# Fitting a minibinder to a cyclophilin-like domain

A leucine ends the target's chain, at the edge of a site built mostly from β-strands. The target is a cyclophilin-like domain-containing protein from Lactobacillaceae, and our 91-residue minibinder meets it with helices 1 and 4. Every structure and outcome here comes from computation, and none from experiment.

Target: MKKISIEVQGKLYLAELEESKVSNEIQEQLPLNLKLNRSGSNEYYNSLPKSIKATANGTSHVQPGYIYYFAGSNAFSLNFADLNISPYSVIEIGRIVDSSLIEVLINGPETIDIKITLL

Starting binder: SEEEELENAKKGFISLVESRLEEAKRAGLADENLIKVYEELIKDIEKAKSFEDLEKALEKAAKKVKTSEKAKAKFLEFIGNLLKAIAFLKQ

Predicted complex (target, then binder):
Amino acid sequence: MKKISIEVQGKLYLAELEESKVSNEIQEQLPLNLKLNRSGSNEYYNSLPKSIKATANGTSHVQPGYIYYFAGSNAFSLNFADLNISPYSVIEIGRIVDSSLIEVLINGPETIDIKITLL
Amino acid sequence: SEEEELENAKKGFISLVESRLEEAKRAGLADENLIKVYEELIKDIEKAKSFEDLEKALEKAAKKVKTSEKAKAKFLEFIGNLLKAIAFLKQ
């Protein structure tokens, strides 16, 4: 696991990214500033600035505190709820370590600005 | 390796510190003293040879900050977050 920080609303939260081909391509784009949109009751997401060439098997069962990549829109996603998203599938790329960030996301506004930094 | 972990942390911390300085400037919170503290912190991070050196650099910056109460509170919260990140990295 590669250790990262996610800055939200001026506070840093600790997280980890997997060492996979998909996740490594995302790590190569860090540090990133992204504006994430809230979607459904489960996630904040938006497209990465550069496409990902690697592929991986995905899941349709998303879990709170996990970080996903959706190939269909080249999207980075912070997930905060348990949901079945079939027929869509997302690739697990990491997890939130500071669980207080999950509460921030649950109670958060329509959009958030984040900064993702490799540590 | 420990050397790689330290170098990654130094790059990450510099990125965060630079971003925070620019944010303070845009918000009108970056007086001359605060800018000097940020610049010294960046220099000390660049020279750090251990996680302990990073801790010392952050503690030094926290002791030297003299600015408005609002800007100081934000700066000290940020320093605390970076110290927490060092503890995370040392696990």

Each variant edits the working design, meaning the best binder so far.

## Variant 1

Q: The binder's Phe78 rests on target Leu12. If the working design acquires Phe78→Val, which way does predicted binding move?

A: Downward. Valine keeps no steady contact, probably being too short to reach Leu12. The binder's Phe13 also loses touch with target Leu119.

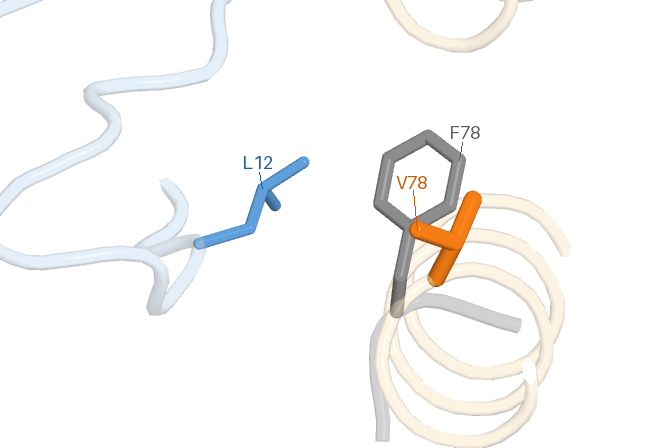
Phe78→Val near target Leu12, with the old side chain gray, the new one orange and target residues blue. In every panel, a dashed line is a polar contact in that particular model; the text follows the consensus of the predictions, so the two can differ.

## Variant 2

Q: Leu89 lies against target Lys3 and Leu119. Say we engineer Leu89→Tyr: gain, loss or no real change?

A: A large predicted loss, with no reliable placement of the binder. The ring may be too bulky here.

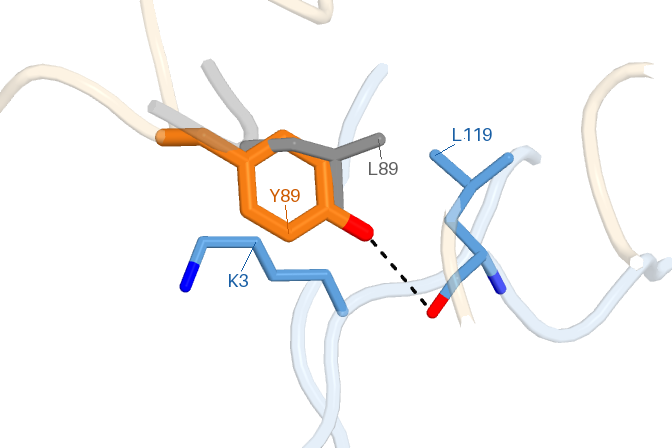
Leu89→Tyr with target Lys3 and Leu119.

## Variant 3

Q: Lys84 touches target Leu14 and forms a salt bridge with Asp98. Phe88 covers target Lys3, Leu14, Glu16 and Val97, its backbone hydrogen-bonding to Lys3. Do Lys84→Asn and Phe88→Arg enhance affinity?

A: No, predicted affinity is greatly diminished, and the docking becomes uncertain. A charge pair and an aromatic ring go together, so we cannot divide the blame.

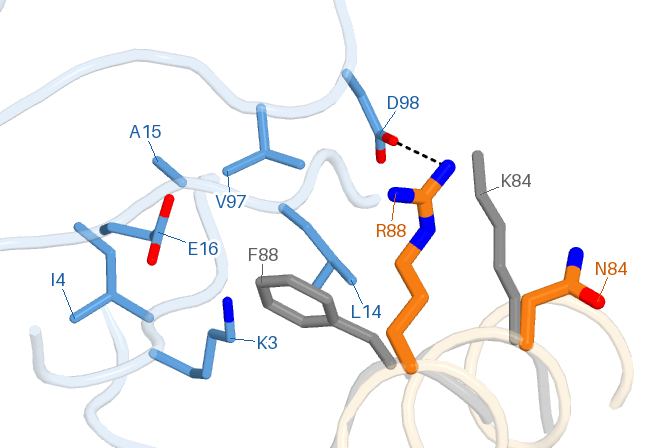
Lys84→Asn and Phe88→Arg with target Lys3, Leu14, Val97 and Asp98.

## Variant 4

Q: Ala9 grazes target Leu119, and Asn81 leans on target Leu12. Do Ala9→Phe and Asn81→Arg weaken or strengthen the association?

A: They weaken it sharply in the prediction, leaving no trustworthy complex. Either larger side chain could crowd the interface.

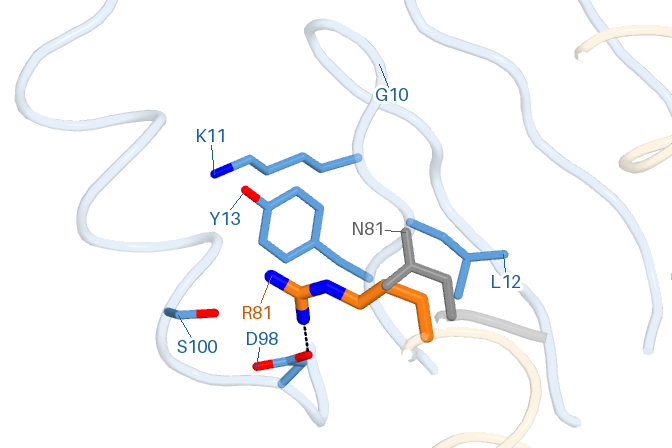
Asn81→Arg with target Lys11, Leu12 and Asp98.

## Variant 5

Q: Ala9 only brushes target Leu119, while Glu23 sits near the like-charged target Glu7. What is the net effect of Ala9→Thr with Glu23→Lys?

A: A net loss in predicted binding. Lys23 forms a salt bridge with Glu7 and Thr9 still brushes Leu119, but Phe88's backbone loses its hydrogen bond to target Lys3. Fixing an apparent repulsion does not guarantee a gain, though either edit could be responsible.

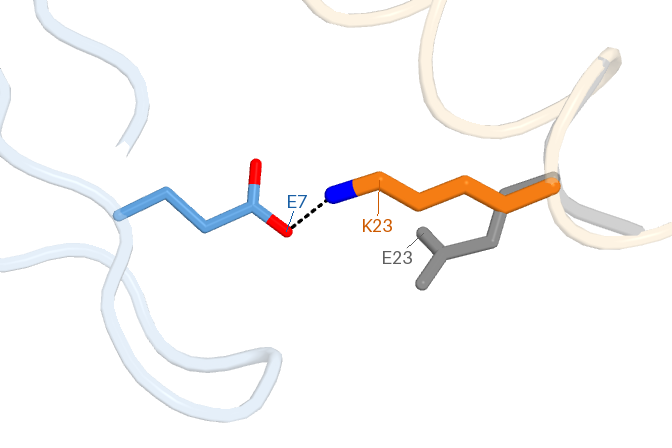
Glu23→Lys with target Glu7.

## Variant 6

Q: Asn8 makes glancing contact with target Lys2, Leu118 and Leu119. With Asn8→Glu, which way does binding move?

A: Probably nowhere; the prediction stays about flat, and we keep Asn8. Glu8 pairs with Lys2, but water may compete for such a salt bridge, leaving little benefit.

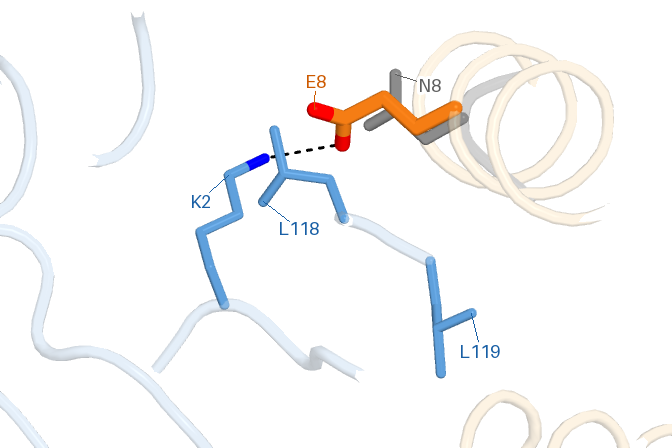
Asn8→Glu with target Lys2, Leu118 and Leu119.

## Variant 7

Q: Phe88 spans target Lys3, Leu14, Glu16 and Val97. Say we make Phe88→Lys alone: gain, loss or no real change?

A: A large predicted loss, with no dependable binding arrangement. A flexible, charged chain is probably a poor substitute for a flat ring over Leu14 and Val97.

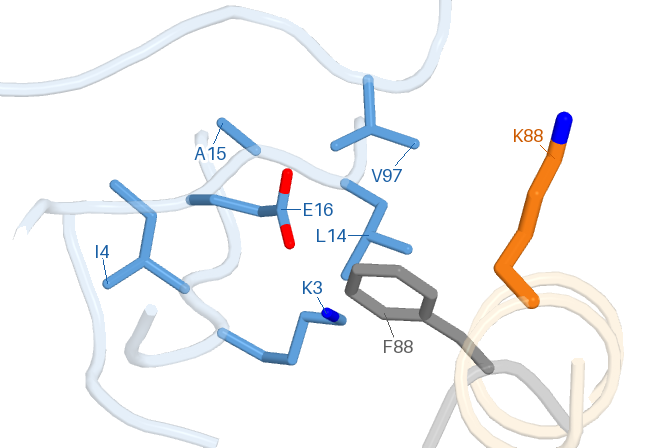
Phe88→Lys with target Lys3, Leu14, Glu16 and Val97.

## Variant 8

Q: Leu89 contacts target Lys3 and Leu119. Does Leu89→Ile enhance affinity?

A: Yes, predicted affinity is enhanced, and this becomes the working design. Ile89 stays against Leu119, and its backbone hydrogen-bonds to Lys3. Isoleucine matches leucine in size but branches nearer the backbone, which may fit better.

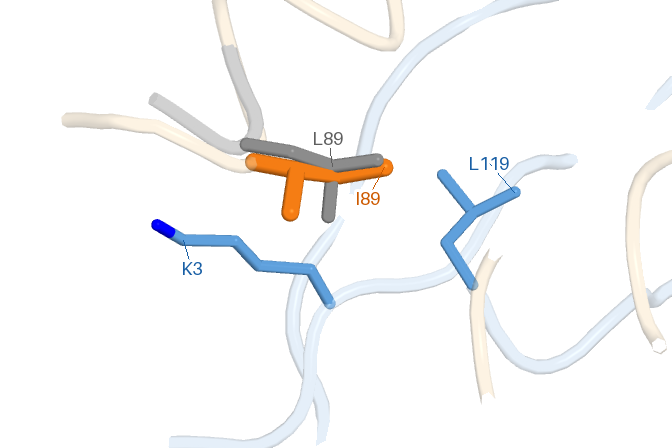
Leu89→Ile with target Lys3 and Leu119.

## Variant 9

Q: Ser15 hydrogen-bonds to target Lys115, and Leu82 just reaches target Leu12. Do Ser15→Ala and Leu82→Ala weaken or strengthen the association?

A: They are predicted to weaken it greatly, and the binder's position becomes doubtful. Losing the hydroxyl could matter, as could losing a leucine that may support the binder's fold.

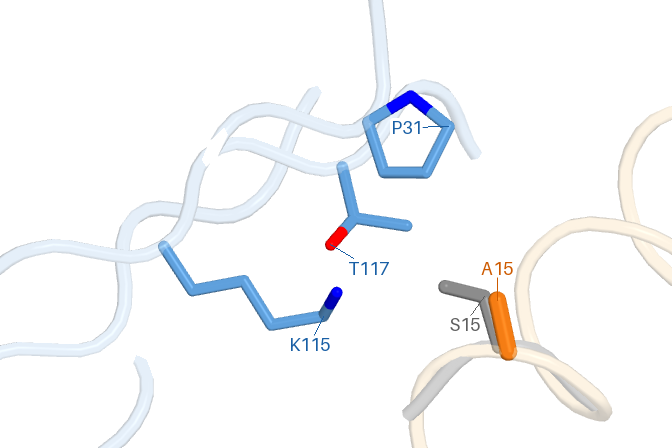
Ser15→Ala, laid onto the earlier design's pose, with target Pro31, Lys115 and Thr117.

## Variant 10

Q: Asn81 touches target Leu12, and Phe88 covers the patch around target Leu14. What is the net effect of Asn81→Arg with Phe88→Arg?

A: A heavy net loss in predicted binding, without a credible complex. Losing the ring may suffice, so we learn little about position 81.

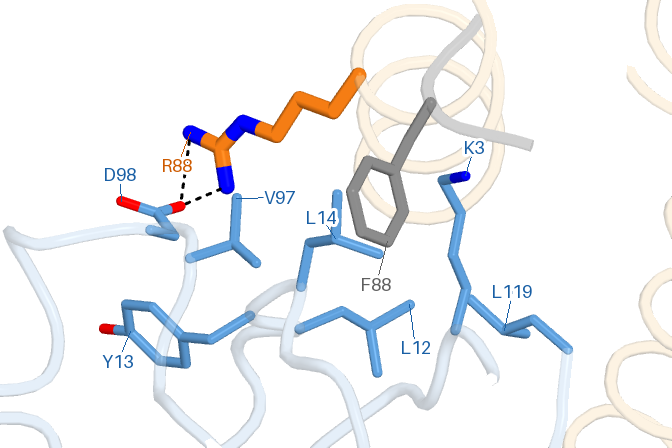
Phe88→Arg with target Lys3, Leu14, Val97 and Asp98.

## Variant 11

Q: Ile89 sits against target Leu119, its backbone bonded to target Lys3. With Ile89→Trp, which way does binding move?

A: Steeply downward in the prediction, and the docking is unreliable. Like tyrosine, tryptophan probably needs more room than this spot offers.

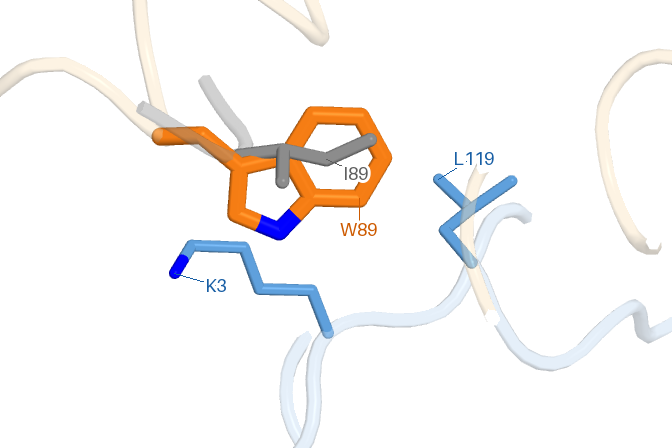
Ile89→Trp with target Lys3 and Leu119.

## Variant 12

Q: Ser15 hydrogen-bonds to target Lys115, while Val17 has no lasting target contact. Say we engineer Ser15→Arg and Val17→Leu: gain, loss or no real change?

A: A large predicted loss. Arg15 moves onto target Pro31, and Leu17 makes no steady contact. Lys115 gains polar partners in the binder's Ser19 and Glu23 but loses packing from Leu16 and Ser19. Ile89's bond to target Lys3 goes too. The interface seems to shift, through either edit or both.

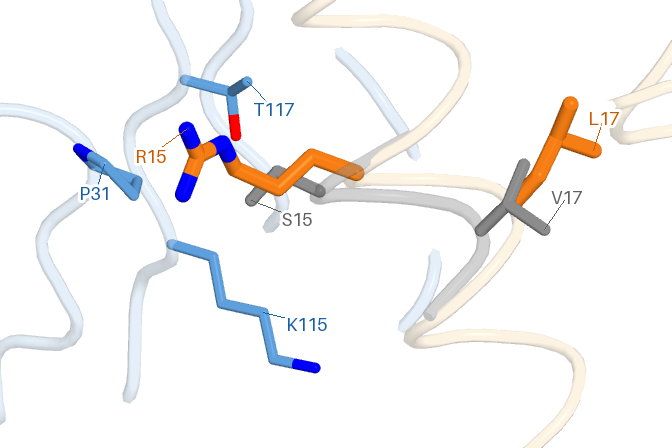
Ser15→Arg and Val17→Leu with target Pro31, Lys115 and Thr117.

## Variant 13

Q: Glu4 forms a salt bridge with target Lys2, and Ala85 skims target Leu14 and Leu119. Do Glu4→Arg and Ala85→Thr enhance affinity?

A: No, predicted affinity is diminished. Arg4 loses the bridge, and Thr85 skims target Leu12 and Leu119. The binder's Glu5, Ser19 and Leu82 gain contacts, but its Ser15 releases target Lys115, and its Leu16 leaves both Leu12 and Lys115. Charge reversal or added bulk could be the cause.

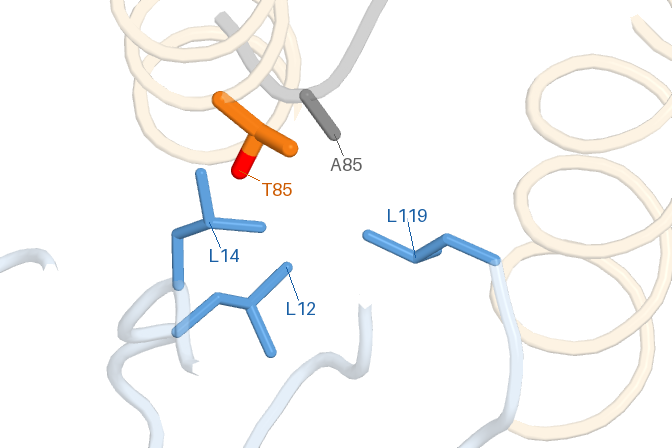
Ala85→Thr with target Leu12, Leu14 and Leu119.

## Variant 14

Q: Asn8 lightly touches target Lys2, Leu118 and Leu119. Does Asn8→Thr weaken or strengthen the association?

A: It strengthens the predicted association, and Thr8 joins the working design. It nestles against both leucines, probably helped by a methyl group that asparagine and glutamate lack.

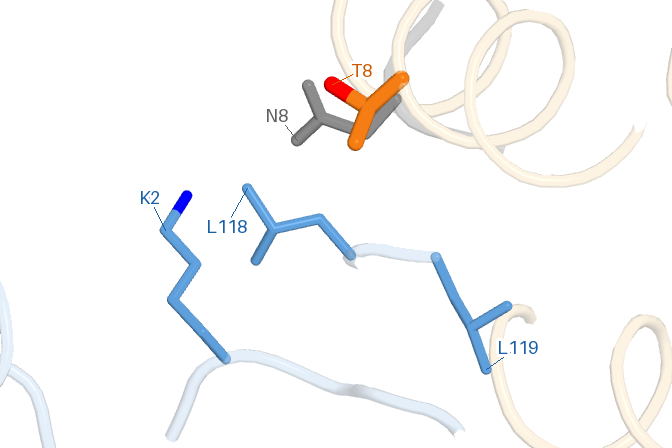
Asn8→Thr with target Lys2, Leu118 and Leu119.

## Variant 15

Q: Phe88 still covers target Lys3, Leu14, Glu16 and Val97. What is the net effect of Phe88→Arg alone?

A: A large net loss in predicted binding, with no convincing placement. As with lysine, a positive charge seems unsuited to this partly hydrophobic patch beside Lys3. This edit could by itself explain variants 3 and 10.

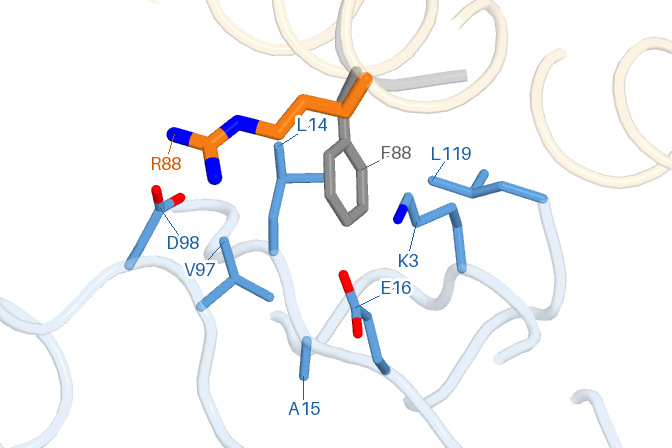
Phe88→Arg with target Lys3, Leu14, Glu16 and Val97.

## Variant 16

Q: Asn81 leans on target Leu12, and Lys90 has no regular target contact. With Asn81→Glu and Lys90→Gln, which way does binding move?

A: Upward in the prediction, so both edits enter the working design. Glu81 still touches Leu12 and Gln90 remains clear of the target, so these contacts do not explain the gain. A more negative binder may suit the site's lysines, but neither edit is tested alone.

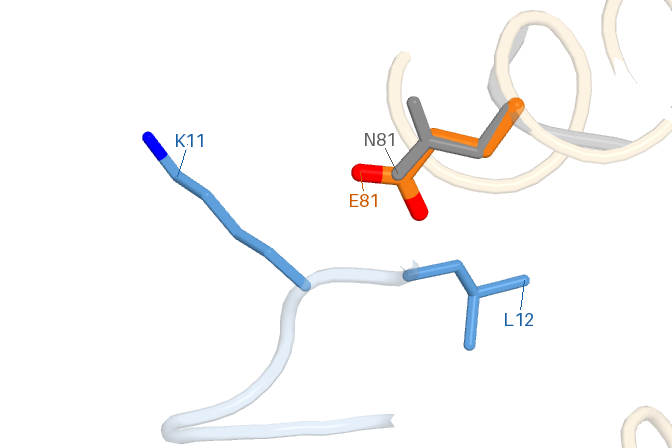
Asn81→Glu with target Lys11 and Leu12.

## Variant 17

Q: Ala85 lies just within reach of target Leu14 and Leu119. Say we engineer Ala85→Glu: gain, loss or no real change?

A: A large predicted loss, leaving the docking unresolved. Glutamate probably forces bulk and charge between hydrophobic side chains.

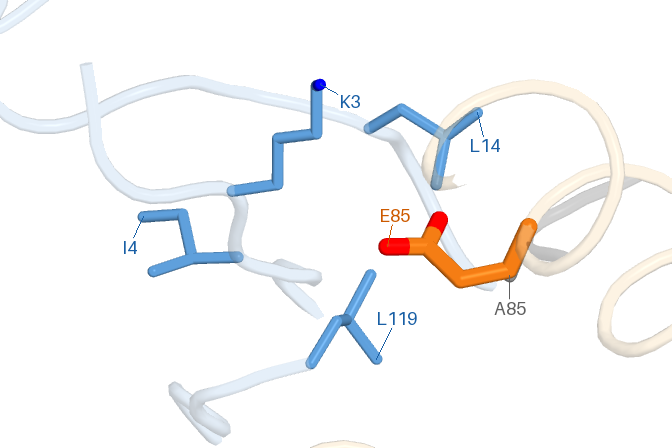
Ala85→Glu, laid onto the earlier design's pose, with target Lys3, Ile4, Leu14 and Leu119.

## What this target wants

The best design is variant 16, carrying Asn8→Thr, Asn81→Glu, Leu89→Ile and Lys90→Gln. Its interface is confidently modelled, and its predicted binding is far better than the starting binder's.

Final binder: SEEEELETAKKGFISLVESRLEEAKRAGLADENLIKVYEELIKDIEKAKSFEDLEKALEKAAKKVKTSEKAKAKFLEFIGELLKAIAFIQQ

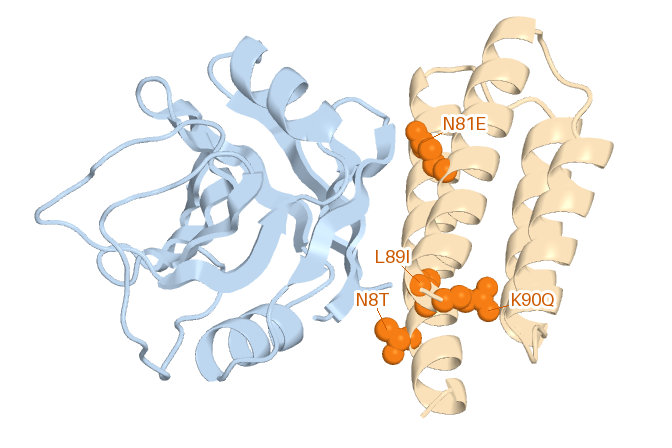
The final complex, with the target pale blue, the binder pale orange and side chains that differ from the start as orange spheres.

The predictions favor close, largely nonpolar packing. On the binder's helix 4, they favor Phe88 over target Leu14 and Val97, Phe78 against target Leu12, and compact Ile89 against target Leu119. Ile89's backbone bond is absent from the final model, so shape may matter more. On helix 1, they favor small, branched Thr8 against target Leu118 and Leu119, while Phe13 and Leu16, never edited, add further packing.

Polar contacts accompany this packing, though none is tested alone: the binder's Ser15 with target Lys115, Arg20 with target Glu7, Glu77 with target Lys11, and Lys84 with target Asp98. Glu81 and Gln90 are supported only as a pair.

The predictions disfavor a positive charge at binder position 88, large aromatics at 89, shortening 78 to valine, and glutamate at 85, where small alanine fares best. They give no reason to chase new salt bridges at the expense of fit.